# An antibody Fv against a DUF473 protein

The target is a DUF473 domain-containing protein from Archaeoglobi, possibly a single domain of it. Its site spans several strands, including the N-terminus, along with a helix end and nearby loops.

Target sequence: MRCYVISGISRYTIEEVLKGNLRTLELRNVVNISSALNAGIGECVFITTAKNVDLSRGVTGIIAEVERKELTTHTMYYSRNDYFEECEMTAVRLKIRPRGVGRIIQVFRKDILSPVEAEVIQLDHFLAR

Starting Fv: VH: EVQLLESGGGLVQPGGSLRLSCAASGFTFSDYRMNWVRQAPGKGLEWVSSISAGGGSTYYADSLKGRFTISRDNSKNTLYLQMNSLRAEDTAVYYCARGGKSAFDIWGQGTLVTVSS VL: QSVLTQPPSASGTPGQRVTISCTGTSSNIGGGNYVSWYQQLPGTAPKLLIYGNEKRASGVPNRFSGSKSGTSASLAISGLRSEDFADYYCGTYDYKKRATVFGGGTRLEIK

All structures and outcomes here are computed, with no binding measurements behind them. H: and L: mark the binder's heavy and light chains, and target residues have no prefix. Numbering is sequential along each chain.

## CDR-L1 and CDR-H2

Round 1 mutates G to D at position L:32, where the glycine grazes M1. In this binder, the mutation is predicted to reduce binding sharply. No reliable pose emerges, so the cause is unclear.

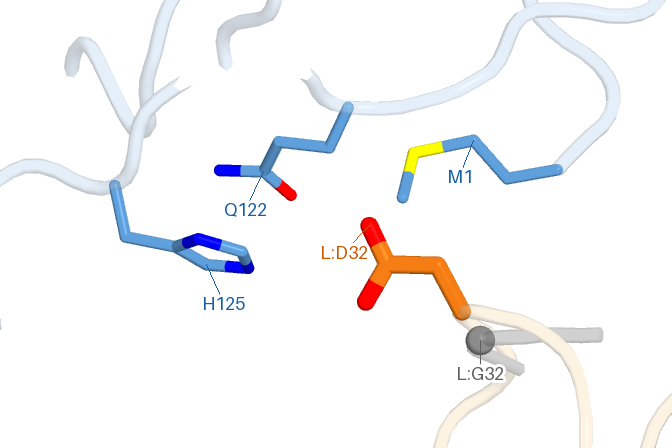
G to D at position L:32, overlaid on the earlier pose near M1, Q122 and H125, with the old residue gray, the new orange and the target blue. In every panel, a dashed line is a polar contact in that particular model; the text counts only contacts that most of the models share.

Round 2 mutates G to A at position H:56, whose backbone hydrogen-bonds to N38. Following this mutation, predicted binding is enhanced, and the variant becomes the running best. Alanine keeps the bond and packs against P115, while H:Y59 gains contact with R2. The methyl group probably adds nonpolar contact and may steady the loop.

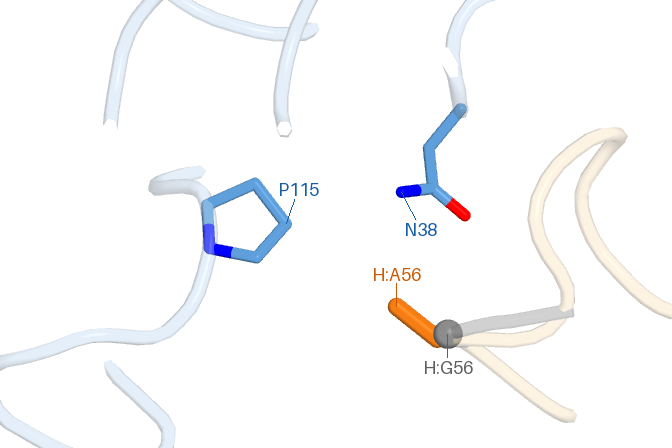
G to A at position H:56, with N38 and P115.

Round 3 repeats G to D at position L:32, where the glycine now has no steady contact. The modelled variant is seemingly a weaker binder and is dropped. Aspartate packs against Q122 and hydrogen-bonds to its backbone, H:K101 meets R2, and L:K55 leaves the like-charged R99. These apparently helpful changes do not explain the loss.

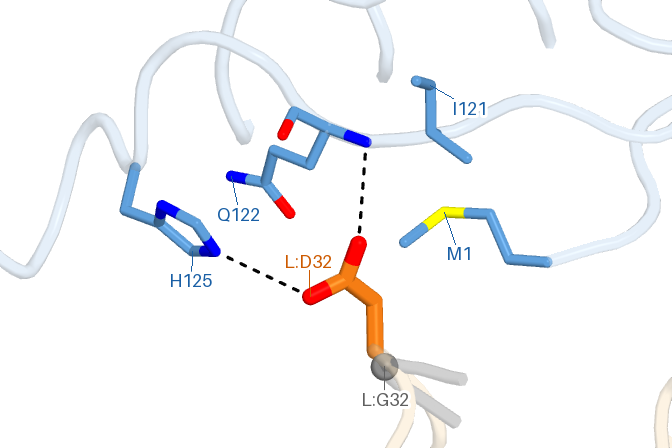
G to D at position L:32, with M1, I121, Q122 and H125.

## The heavy-chain loops and CDR-L3

Round 4 mutates S to R at position H:102, which makes no steady contact. Predicted affinity turns out essentially unchanged, and the running best stands. Arginine forms a salt bridge with E65 and a hydrogen bond to the G42 backbone, but L:Y95 loses E119. The gains and the loss may cancel.

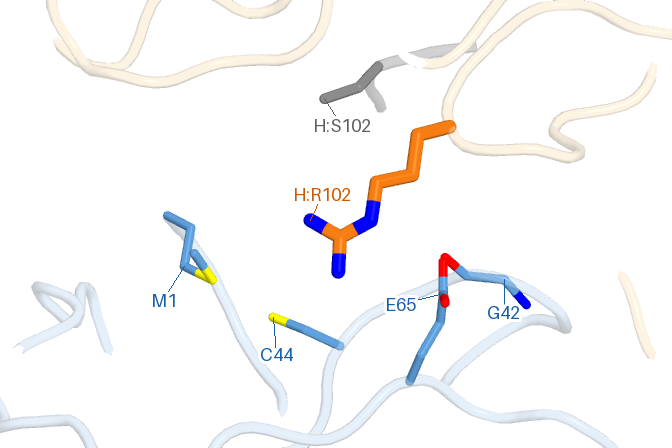
S to R at position H:102, with M1, G42, C44 and E65.

Round 5 combines Y to R at position H:32 with Y to L at position L:95. The tyrosines pack against I41 and E119, respectively. The binder's predicted grip is greatly loosened, with no dependable pose, and both mutations are dropped. A charge may suit the nonpolar I41 poorly, but neither mutation is tested alone.

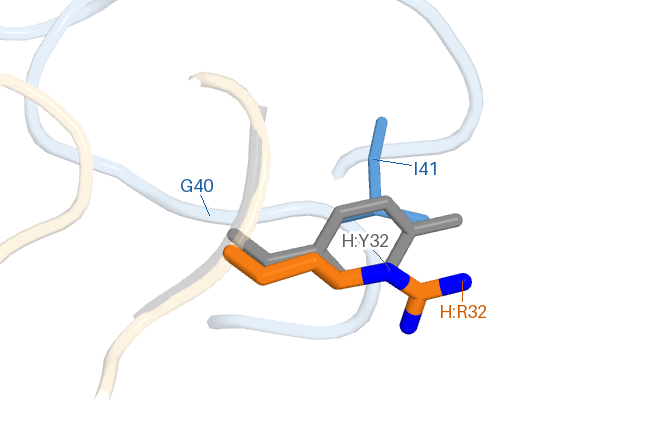
Y to R at position H:32, with G40 and I41.

Round 6 mutates A to G at position H:53, which rests on N38 and shares a backbone hydrogen bond with it. For predicted binding, this is very harmful, and alanine stays. The model finds no convincing pose. Removing the methyl group plausibly costs packing and loosens the backbone that holds N38.

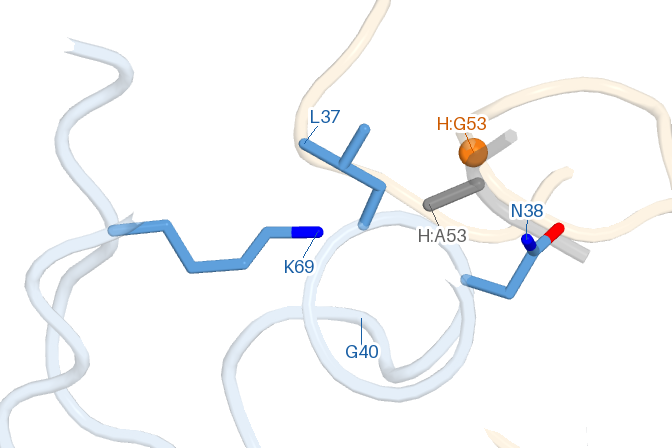
A to G at position H:53, overlaid on the earlier pose with L37, N38, G40 and K69.

Round 7 mutates Y to K at position L:93, where the ring lies against R2. In this binder, the mutation does not appreciably alter predicted binding and is not kept. Lysine finds no steady partner, and L:R98 loses F108. Both lost contacts therefore seem dispensable here.

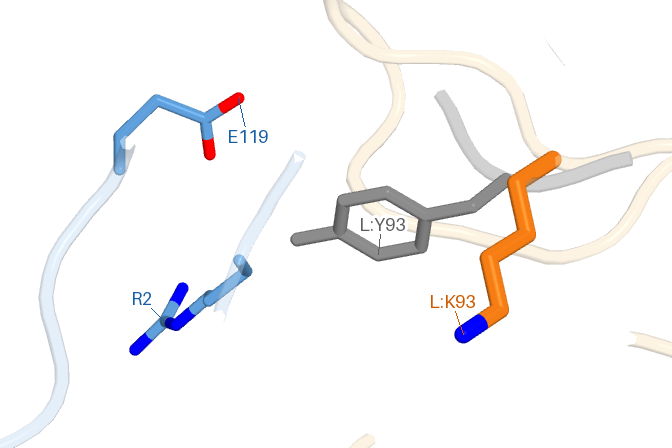
Y to K at position L:93, with R2 and E119.

## CDR-L1 and CDR-H3

Round 8 mutates Y to N at position L:34, which only brushes R99. Following this mutation, predicted binding is reduced, so tyrosine stays. Asparagine makes no steady contact, though H:K101 gains R2. So faint a lost contact explains little, and the ring may instead support the binder's own loops.

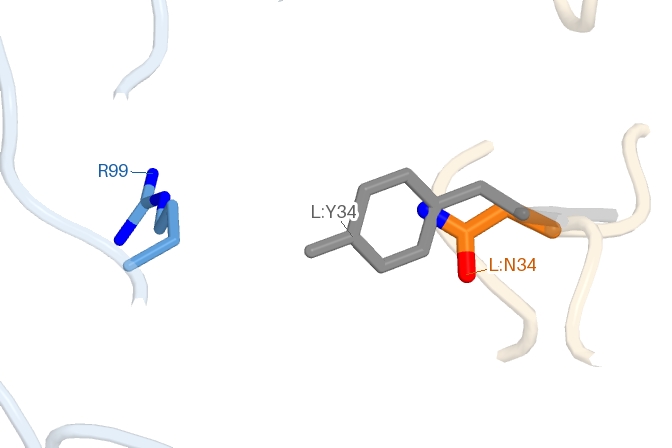
Y to N at position L:34, with R99.

Round 9 pairs N to D at position L:33 with Y to G at position L:34. The original residues lightly touch M1 and R99, respectively. The modelled variant is seemingly a far weaker binder and is set aside. Aspartate packs on M1 and glycine has no steady partner. The pose shifts, H:D31 loses K69, and H:Y59 and L:Y93 lose R2. This fits a supporting role for the ring, though the aspartate may share the blame.

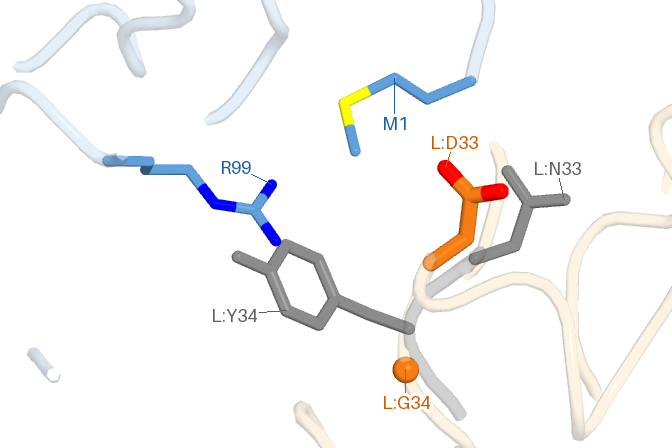
N to D at position L:33 and Y to G at position L:34, with M1 and R99.

Round 10 mutates G to Y at position L:31, which has no lasting target contact. Predicted affinity turns out about the same, and the running best stands. Tyrosine packs against E119 and hydrogen-bonds to it and to the M1 backbone, while L:Y93 loses R2. There is room for a ring, but apparently no net benefit.

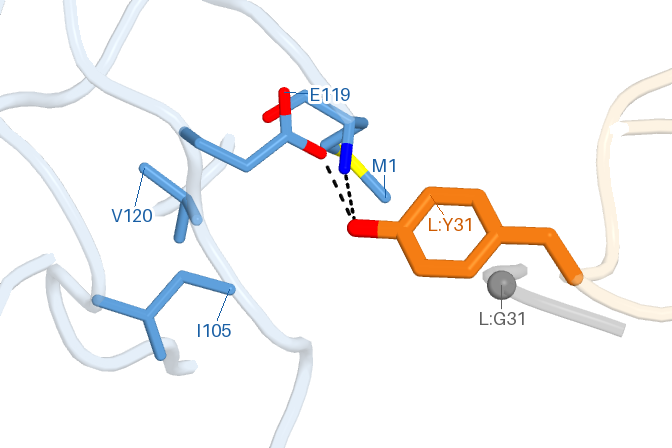
G to Y at position L:31, with M1, I105, E119 and V120.

Round 11 combines K to R at position H:101 with G to D at position L:32. The lysine currently forms a salt bridge with E43, and the glycine has no steady contact. The binder's predicted grip is tightened, and both mutations enter the running best.

Arginine bridges E43 and E117 and packs against R2 despite their like charges, while aspartate again hydrogen-bonds to the Q122 backbone. Arginine's broad guanidinium group plausibly spans the glutamates better than lysine can. Since the aspartate alone fares worse, the gain seems to need the arginine, but whether arginine alone would suffice is untested.

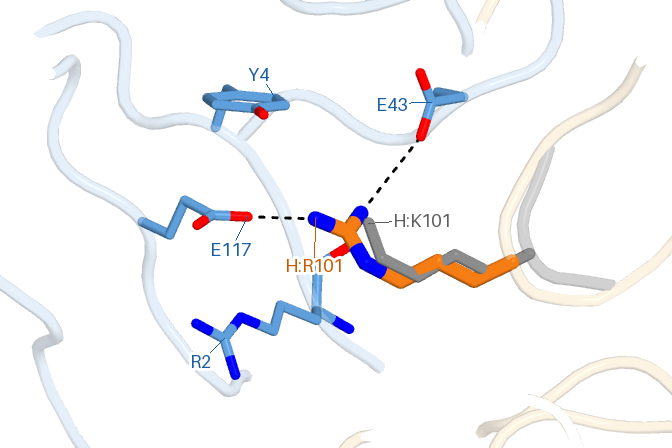
K to R at position H:101, with R2, Y4, E43 and E117.

## Around the helix end and the strands

Round 12 mutates D to L at position H:31, which packs against I41 and K69 and shares a backbone hydrogen bond with I41. For predicted binding, this is severely harmful, and aspartate stays. No credible pose remains. Leucine could in principle keep the backbone bond, so the problem may be its bulk or the loss of negative charge near K69.

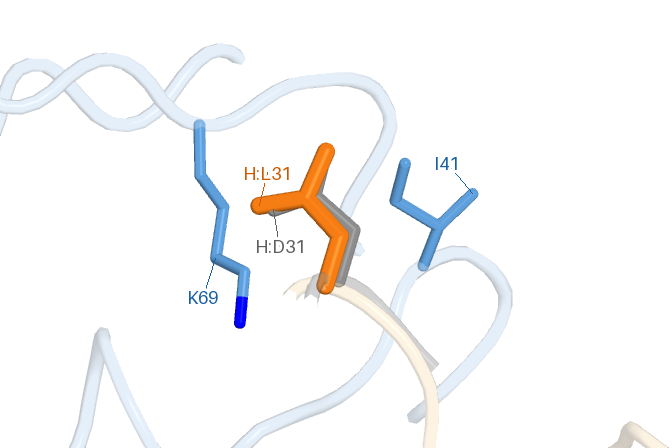
D to L at position H:31, overlaid on the earlier pose with I41 and K69.

Round 13 mutates S to L at position H:52, which hydrogen-bonds to N38 and packs against it. In this binder, the mutation is expected to reduce binding drastically and is discarded. The pose becomes uncertain. Leucine lacks the hydroxyl and may crowd the asparagine.

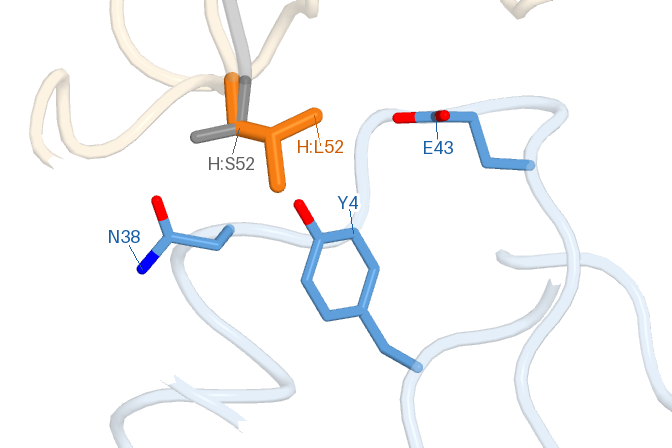
S to L at position H:52, overlaid on the earlier pose with Y4, N38 and E43.

Round 14 pairs S to G at position H:52, the same partner of N38, with K to E at position L:55, which lies near the like-charged R99. Following these mutations, predicted binding is greatly reduced, and neither is kept. No pose is trustworthy. Losing the hydroxyl would fit both replacements of the serine, but the charge reversal's effect cannot be separated out.

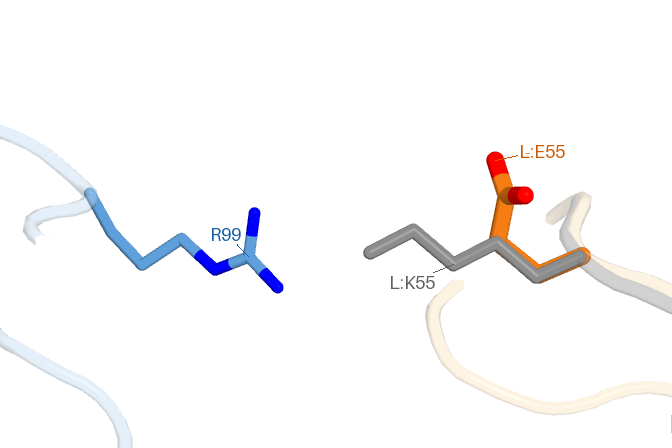
K to E at position L:55, overlaid on the earlier pose with R99.

Round 15 mutates A back to G at position H:56, where alanine touches P115 and its backbone bonds to N38. The modelled variant is seemingly a much weaker binder, without a settled pose, so alanine stays. This supports a role for the methyl group, although the starting design does adopt a pose with glycine, so context probably matters.

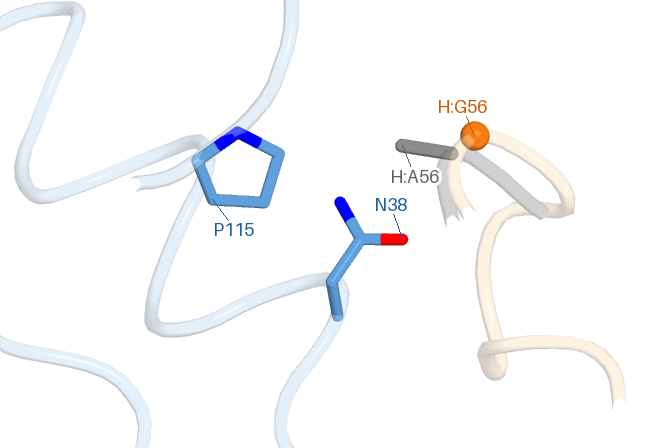
A to G at position H:56, overlaid on the earlier pose with N38 and P115.

Round 16 mutates Y to D at position L:95, which packs against E119. Predicted affinity turns out higher, and the variant becomes the running best. Aspartate hydrogen-bonds to the M1 backbone and still touches E119. H:Y59 gains a hydrogen bond to Y4 and packing on E117, and L:D32 gains M1. The shorter side chain may let the interface settle, outweighing repulsion from E119.

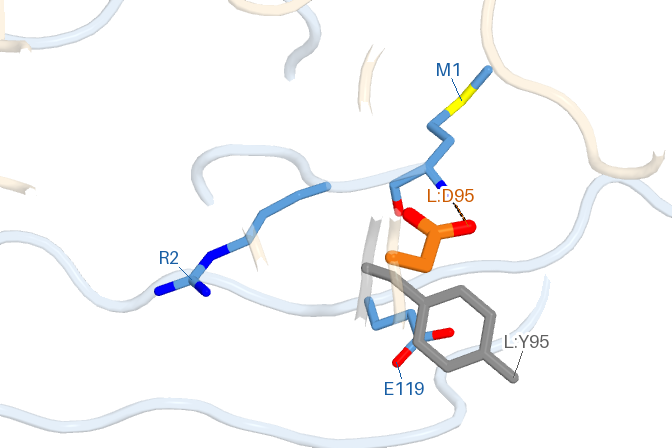
Y to D at position L:95, with M1, R2 and E119.

## The whole interface

The best design carries G to A at position H:56, K to R at position H:101, G to D at position L:32 and Y to D at position L:95. It is predicted to bind far better than the start, with a confidently modelled interface.

Final Fv: VH: EVQLLESGGGLVQPGGSLRLSCAASGFTFSDYRMNWVRQAPGKGLEWVSSISAGGASTYYADSLKGRFTISRDNSKNTLYLQMNSLRAEDTAVYYCARGGRSAFDIWGQGTLVTVSS VL: QSVLTQPPSASGTPGQRVTISCTGTSSNIGGDNYVSWYQQLPGTAPKLLIYGNEKRASGVPNRFSGSKSGTSASLAISGLRSEDFADYYCGTYDDKKRATVFGGGTRLEIK

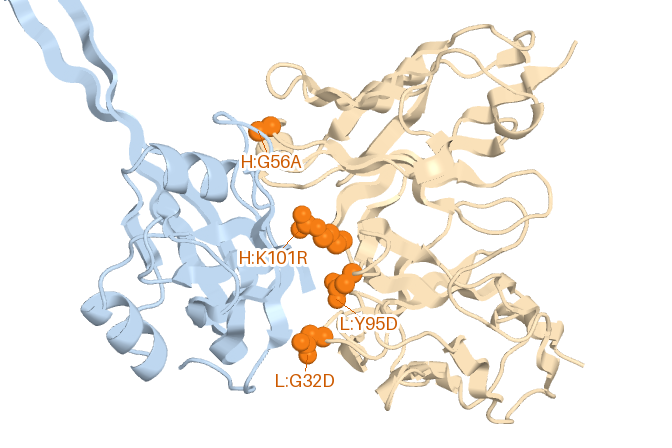
The final complex, with the target pale blue, the binder pale orange and the mutated side chains as orange spheres.

The predictions favor a compact CDR-H2 around N38, with a small hydroxyl side chain at H:52 and backbone hydrogen bonds from H:53 through H:56. Alanine is preferred over glycine at H:53 and H:56, although the P115 contact does not persist in the final model. Nearby, H:D31 and H:Y32 cover I41, with the aspartate also against K69.

The acidic patch favors arginine, with H:R33 at E43 and H:R101 spanning E43 and E117, while H:Y59 hydrogen-bonds to Y4 and E117. Backbone groups at M1 and Q122 suit short polar partners, here L:D95 and L:D32, though the latter succeeds only alongside H:R101.

The predictions disfavor leucine at H:31 or H:52, shrinking L:Y34, and introducing L:D32 alone. Extra contacts from H:102 or L:31 bring no clear predicted gain when others are lost in exchange.